# Fitting a nanobody to LBJ_1240

How can a binder cover oily side chains when charged ones lie right beside them? This site on the UPF0235 protein LBJ_1240, from Leptospira borgpetersenii serovar Hardjo-bovis, mixes methionines and other nonpolar residues with lysines and an arginine, whose charges are costly to bury without a partner.

Target sequence: MKFTVRVKPNSKKIFFRKEEDGSVTIAVREPALEGKANEAVIETISREMKIPKRKIRIVSGEKGKKKTIEIDP

Starting nanobody: EVQLVESGGGLVQTGGSLRLSCTASGSISSFAAMGWYRQVPGTQYELVAGILAFGILVYEDSVKGRFTISRDNAKNTLYLQMNSLKPEDTGMYYCAGYEPGGEEMSWGQGTQVTVSS

Computed backbone of the complex, before any changes:
Amino acid sequence: MKFTVRVKPNSKKIFFRKEEDGSVTIAVREPALEGKANEAVIETISREMKIPKRKIRIVSGEKGKKKTIEIDP
Amino acid sequence: EVQLVESGGGLVQTGGSLRLSCTASGSISSFAAMGWYRQVPGTQYELVAGILAFGILVYEDSVKGRFTISRDNAKNTLYLQMNSLKPEDTGMYYCAGYEPGGEEMSWGQGTQVTVSS
Repeated sequence: MKFTVRVKPNSKKIFFRKEEDGSVTIAVREPALEGKANEAVIETISREMKIPKRKIRIVSGEKGKKKTIEIDP
Repeated sequence: EVQLVESGGGLVQTGGSLRLSCTASGSISSFAAMGWYRQVPGTQYELVAGILAFGILVYEDSVKGRFTISRDNAKNTLYLQMNSLKPEDTGMYYCAGYEPGGEEMSWGQGTQVTVSS
């Protein structure tokens, strides 16, 4: 399953919010550097959606704030 | 162990409609993510539609606007409404999802959908 998320790095507040267009906003504490924010995004999705972390991948937008997430079967 | 059982498949002409149902032996509301997958024998499974936490819906591009996934927790049922069916939609349709704490998806046995031209 693929869906798009918008990532807010360096946030003092961690949150997960659904937007009207079906996309998701995820705020993480980690900076947008060398996958630190990316790893925090995967961990947040795993916790909030109760999906095994190993089933969650970022398949596009790894260096951008708009990322496509894939949840493997 | 939770079991998933699909129903509602059959033979239908191009342009027709079918509604697939998936029931669980336990509570369907406990599943973290659920979806419908399809397969033509000898091919890989293809996601058709999914429903994630917070009401996030996912559709494969070829079914957007024709298929609708929904979940009714009171009836303990996941649905796939399939409209404007095409021969390319022919395949075995599986209900699948992640149980809480599960490492792999749980899968139903499948229901056959055949769309004649």

All structures here are computed, so every effect on binding is a prediction, not a measurement. Numbering is sequential along each chain, with no antibody scheme. Residues belong to the nanobody unless labelled as the target's. Each mutant is built on, and compared with, the baseline: the best design so far.

## The binding loops and the target's basic helix

Q: What do M34I and E103R do? Met34 grazes target Met1, while Glu103 in CDR3 forms a salt bridge and a backbone hydrogen bond with target Arg54.

A: Predicted affinity decreases sharply, and no reliable binding pose emerges. Placing one arginine against another probably turns attraction into repulsion.

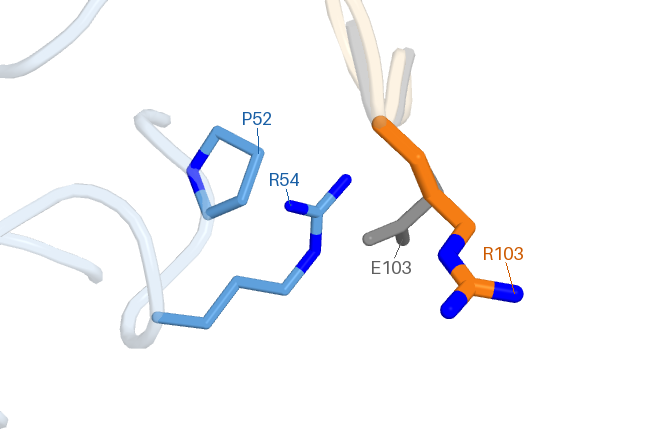
E103R overlaid on the baseline pose near target Pro52 and Arg54, with the old side chain gray, the new one orange and target residues blue. In every panel, a dashed line is a polar contact in that particular model; some don't hold up in repeat predictions, and the text doesn't count them.

Q: What if M34I comes with I56P, V58N and M105F? Met34 grazes target Met1, Ile56 rests on target Val24, Val58 brushes target Lys2 and Phe3, and Met105 meets target Pro73.

A: This mutant ranks better and becomes the baseline. Pro56 lies against target Gly22, and Asn58 contacts target Met1 and Lys2, hydrogen-bonding to the latter's backbone. Ile34 and Phe105 keep their predecessors' partners. The new bond may anchor CDR2 to the target strand, though no mutation can be credited alone.

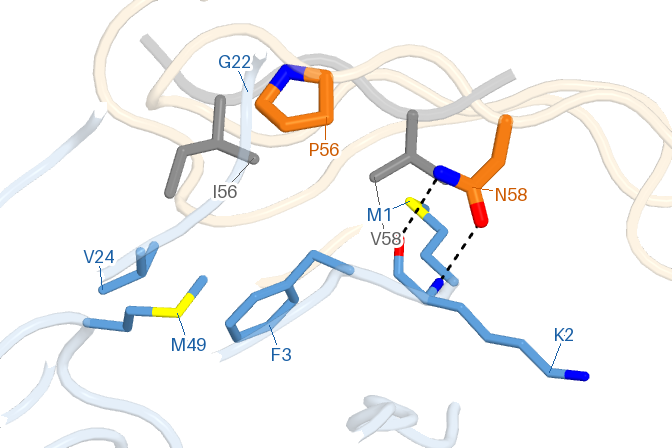
I56P and V58N with target Met1, Lys2, Phe3, Gly22 and Val24.

Q: How about G102L with E103R? Gly102 skims target Lys50 and Pro52, and Glu103 pairs with target Arg54.

A: The predicted effect is strongly negative, with no dependable pose. Charge reversal is again a likely cause, and leucine may also restrict the loop.

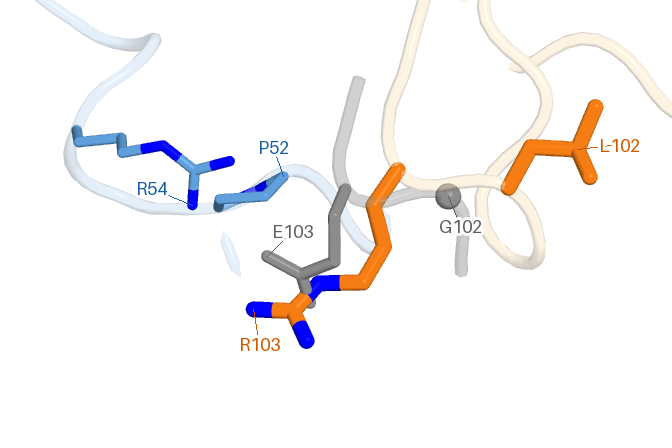
G102L and E103R beside target Pro52 and Arg54.

## CDR1, CDR2 and their surroundings

Q: What follows from I34L and F54P? Ile34 hardly reaches target Met1, whereas Phe54 nestles among target Phe3, Lys18, Val24 and Met49.

A: The pair is predicted to weaken binding greatly, leaving the pose uncertain. Proline probably cannot fill the aromatic ring's space and may distort CDR2.

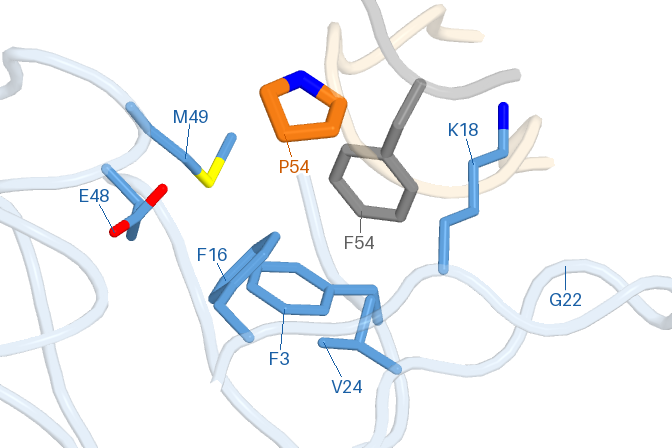
F54P among target Phe3, Lys18, Val24 and Met49.

Q: How do A32L and L57I fare? Ala32 touches target Ile51, and Leu57 has no lasting target contact.

A: Predicted affinity increases, and both mutations carry forward. Leu32 still meets target Ile51, perhaps covering it more fully, while Ile57 stays off the interface. Elsewhere, Tyr98 shifts its hydrogen bond from the backbone of target Asp72 to that of target Lys50, so the benefit may be partly indirect.

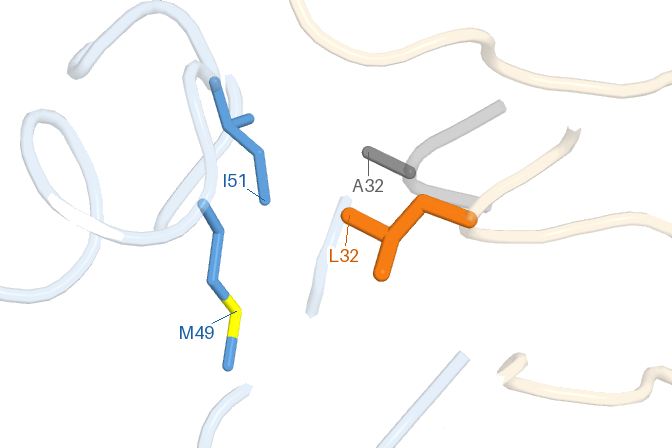
A32L next to target Met49 and Ile51.

Q: What happens when I34M, P56I, N58V and F105M restore starting residues? Ile34 grazes target Met1, Pro56 contacts target Phe3 and Gly22, Asn58 bonds to target Lys2, and Phe105 now spans target Lys55, Ile71, Asp72 and Pro73.

A: The mutant ranks far worse and cannot be placed confidently. This supports the earlier group of mutations without separating their contributions.

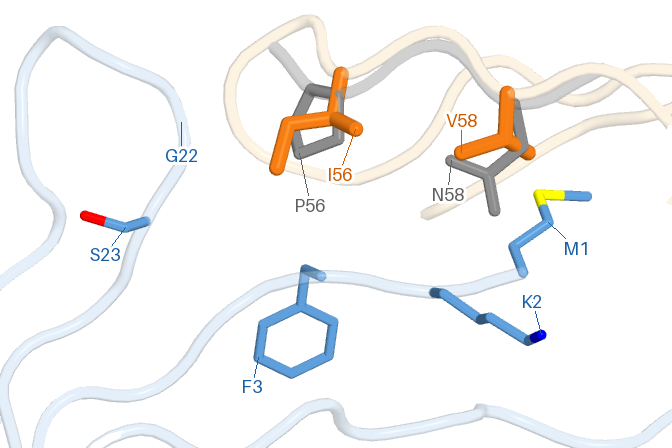
P56I and N58V overlaid on the baseline pose by target Met1, Lys2, Phe3 and Gly22.

## Aromatic contacts and the CDR3 loop

Q: What comes of Y98D and G101L? Tyr98 lies against target Ile51 and Pro52, and both it and Gly101 hydrogen-bond to the backbone of target Lys50.

A: Predicted affinity decreases steeply, and the pose is unresolved. Aspartate likely puts charge against a nonpolar surface, while leucine may disturb a turn suited to glycine.

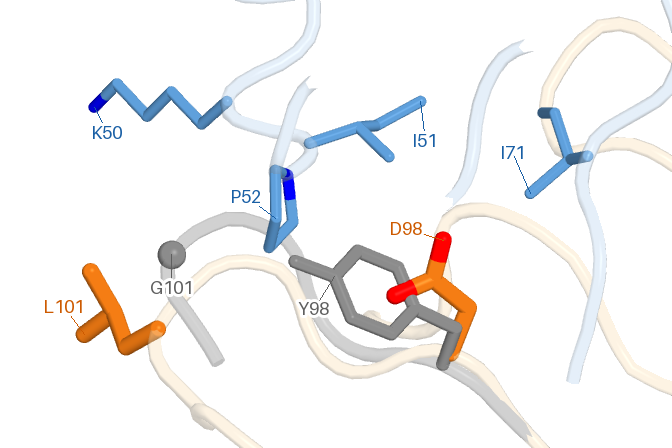
Y98D and G101L overlaid on the baseline pose near target Lys50, Ile51 and Pro52.

Q: And F54G, I57T, E104G and F105M together? Phe54 sits by target Phe3 and Val24, Ile57 has no steady partner, Glu104 forms salt bridges with target Arg54 and Lys55, and Phe105 covers the target's C-terminal end.

A: This combination ranks much worse, without a credible pose. Losing both rings and a charge plausibly strips support from several parts of the interface.

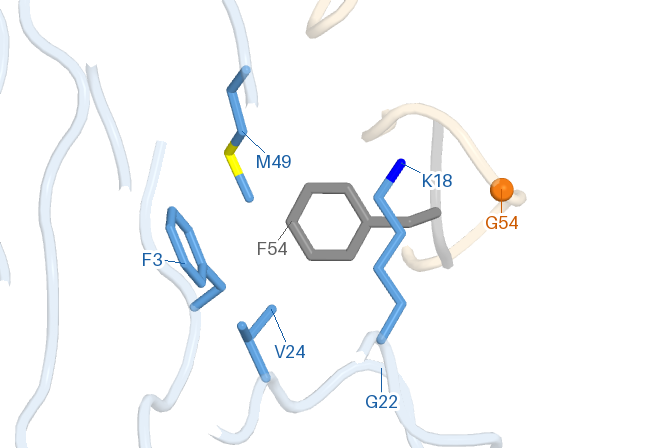
F54G overlaid on the baseline pose among target Phe3, Lys18, Val24 and Met49.

Q: What is the effect of P100E and E104W? Pro100 leans on target Lys50, and Glu104 pairs with target Arg54 and Lys55.

A: Binding is predicted to weaken markedly, and no clear pose is found. Tryptophan cannot form salt bridges, and a glutamate at 100 apparently does not compensate.

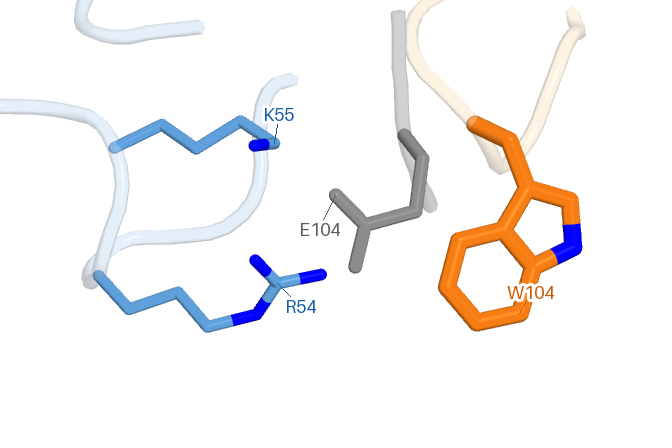
E104W overlaid on the baseline pose beside target Arg54 and Lys55.

Q: What about A33W, P100Q, E103W and F105W? The old residues contact, respectively, the target's Met1, Lys50, Arg54 and C-terminal end.

A: The predicted effect is large and negative, with the placement uncertain. The bulky tryptophans may crowd the interface, and the charge at 103 is gone.

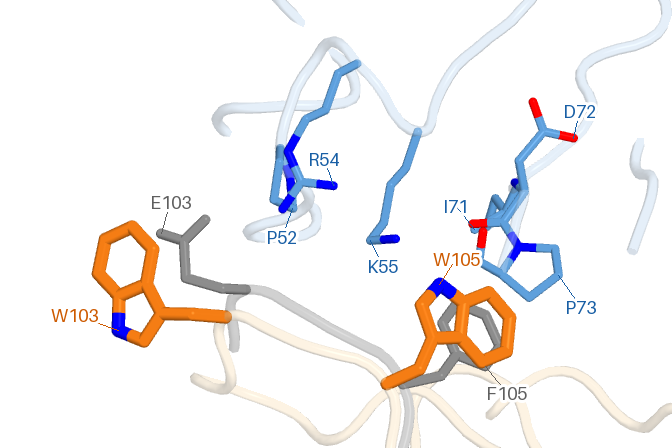
E103W and F105W overlaid on the baseline pose near target Arg54, Lys55, Ile71 and Pro73.

Q: Where do A53S and Y98F lead? Ala53 has no persistent target contact, while Tyr98 touches target Ile51 and Pro52 and bonds to the backbone of target Lys50.

A: They are predicted to strengthen binding and join the baseline. Phe98 contacts target Ile51, Pro52 and Lys55 without the hydrogen bond, suggesting that the ring matters more than the hydroxyl. Ser53 finds no steady partner but could contribute indirectly.

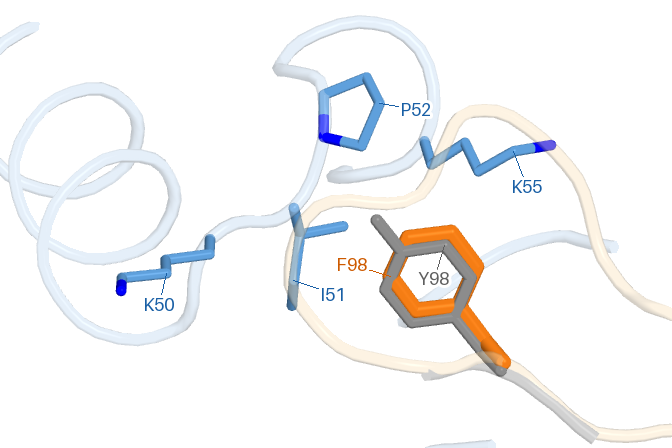
Y98F with target Lys50, Ile51, Pro52 and Lys55.

Q: How do F98W and G101N compare? Phe98 rests on target Ile51, Pro52 and Lys55, and Gly101 shares a backbone-to-backbone hydrogen bond with target Lys50.

A: The mutant ranks far worse. Trp98 keeps the same partners, but Asn101 only brushes target Lys50. The lost bond may be responsible, as may the larger ring, since Phe105 also loses touch with target Lys55.

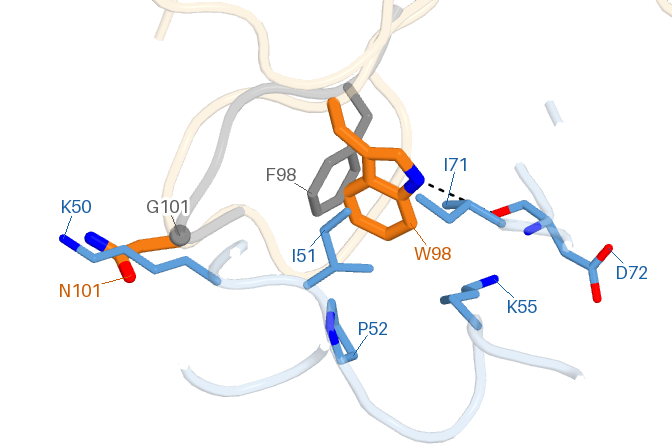
F98W and G101N near target Lys50, Ile51, Pro52 and Lys55.

Q: What changes with L32F and E104Y? Leu32 meets target Ile51, and Glu104 bridges target Arg54 and Lys55.

A: Predicted affinity decreases greatly. Phe32 adds contact with target Met49, but Tyr104 scarcely reaches the basic pair, and Phe105 loses target Lys55 and Ile71. The missing salt bridges probably outweigh any added packing.

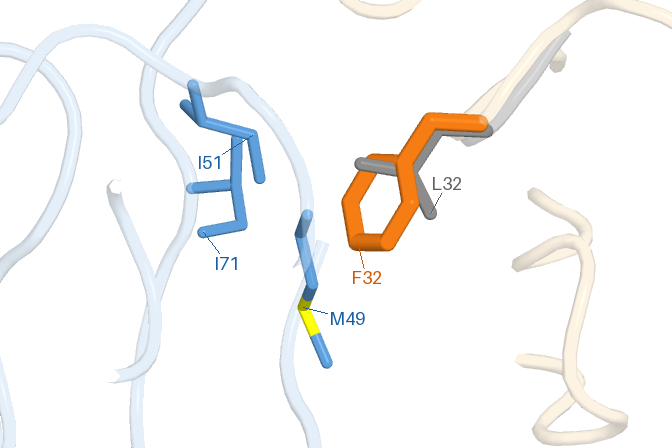
L32F beside target Met49, Ile51 and Ile71.

## The target's strands and C-terminal end

Q: What do L52H and P56D bring? Leu52 covers target Met1 and Phe3, and Pro56 touches target Phe3 and Gly22.

A: A strongly negative effect is predicted, with no trustworthy pose. Polar side chains likely pay to shed water on this largely nonpolar patch and gain little back.

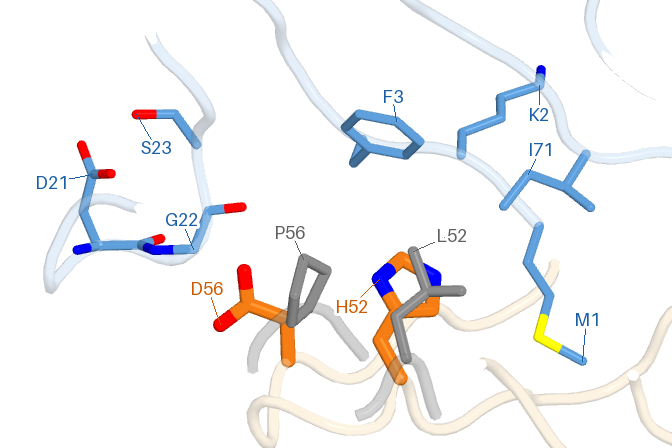
L52H and P56D overlaid on the baseline pose by target Met1, Phe3, Asp21 and Gly22.

Q: And P56Y with F105T? Pro56 adjoins target Phe3 and Gly22, while Phe105 spans target Lys55, Ile71, Asp72 and Pro73.

A: This pair ranks much worse and yields no settled pose. Tyrosine may be too large for its spot, and threonine too small to replace a ring.

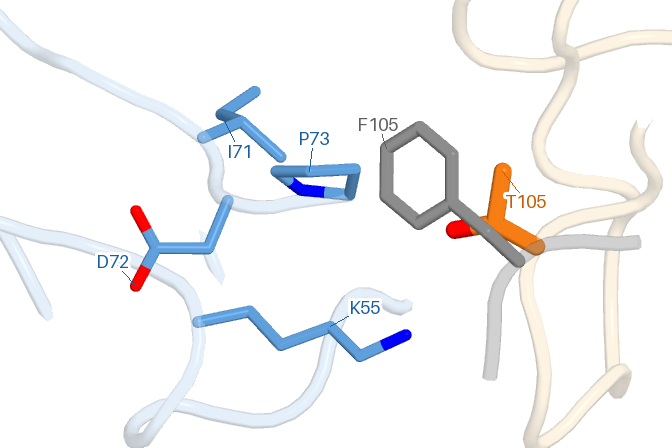
F105T with target Lys55, Ile71, Asp72 and Pro73.

Q: What if F98Y and F105M bring back the original CDR3? Phe98 contacts target Ile51, Pro52 and Lys55, and Phe105 reaches from that lysine to the target's C-terminus.

A: Binding is predicted to weaken substantially. Tyr98 hydrogen-bonds to the backbone of target Asp72, but Met105 retains only target Pro73. An added hydrogen bond seemingly cannot replace broad aromatic packing.

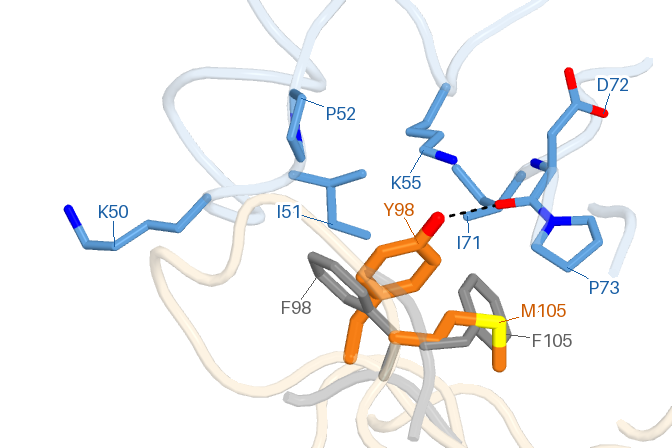
F98Y and F105M near target Ile51, Lys55, Ile71, Asp72 and Pro73.

Q: How do E103W and F105V perform? Glu103 pairs with target Arg54, and Phe105 lies across target Lys55 and the target's last residues.

A: Predicted affinity decreases sharply, with no convincing pose. Removing a salt-bridging charge and shrinking the side chain at 105 could each contribute.

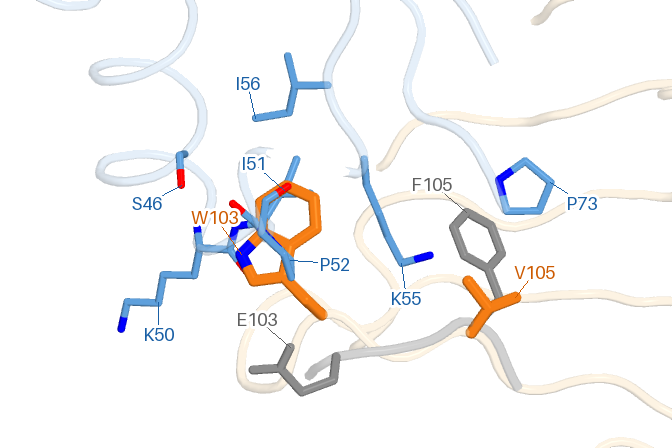
E103W and F105V overlaid on the baseline pose near target Pro52, Lys55 and Pro73.

Q: What results from F54Y, N58D, E104R and F105Y? Phe54 sits by target Phe3 and Val24, Asn58 bonds to the backbone of target Lys2, Glu104 bridges target Arg54 and Lys55, and Phe105 covers target Ile71 through Pro73.

A: The mutant ranks far worse, and its pose is unclear. Arginine probably repels the basic helix, though buried hydroxyls or the loss of asparagine's hydrogen-bond donor may also matter.

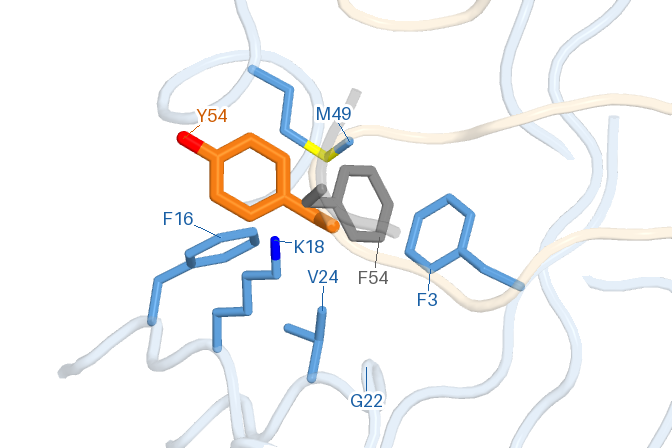
F54Y among target Phe3, Lys18, Val24 and Met49.

## The whole interface

The best design carries A32L, M34I, A53S, I56P, L57I, V58N, Y98F and M105F. It ranks far better than the start, with a confidently modelled interface.

Final sequence: EVQLVESGGGLVQTGGSLRLSCTASGSISSFLAIGWYRQVPGTQYELVAGILSFGPINYEDSVKGRFTISRDNAKNTLYLQMNSLKPEDTGMYYCAGFEPGGEEFSWGQGTQVTVSS

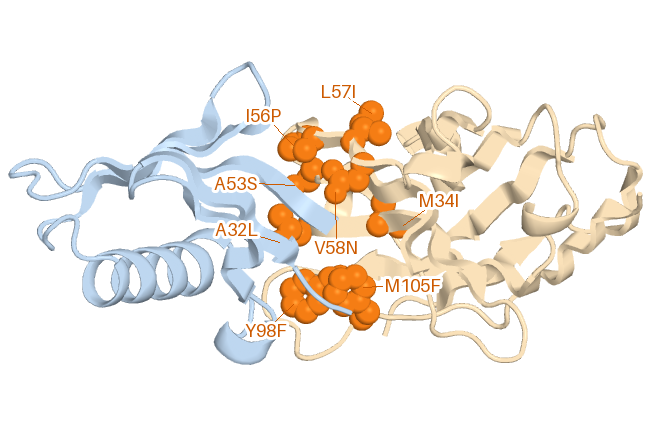
The final complex, with the target pale blue, the nanobody pale orange and side chains that differ from the start as orange spheres.

Because mutations come in groups, preferences at single positions are inferences. The predictions favor nonpolar cover for the target's strands from Leu52, Phe54 and a compact Pro56, with Asn58 bonding to the backbone of target Lys2. They favor Leu32 on target Ile51, and plain phenyl rings at 98 and 105 against the target's Ile51–Lys55 stretch and C-terminal end. Gly101 supplies a backbone bond to target Lys50, while glutamates at 103 and 104 complement target Arg54 and Lys55.

The predictions argue against removing or reversing those negative charges, putting charge on the nonpolar patches, replacing the glycine, and shrinking or enlarging the phenyl rings.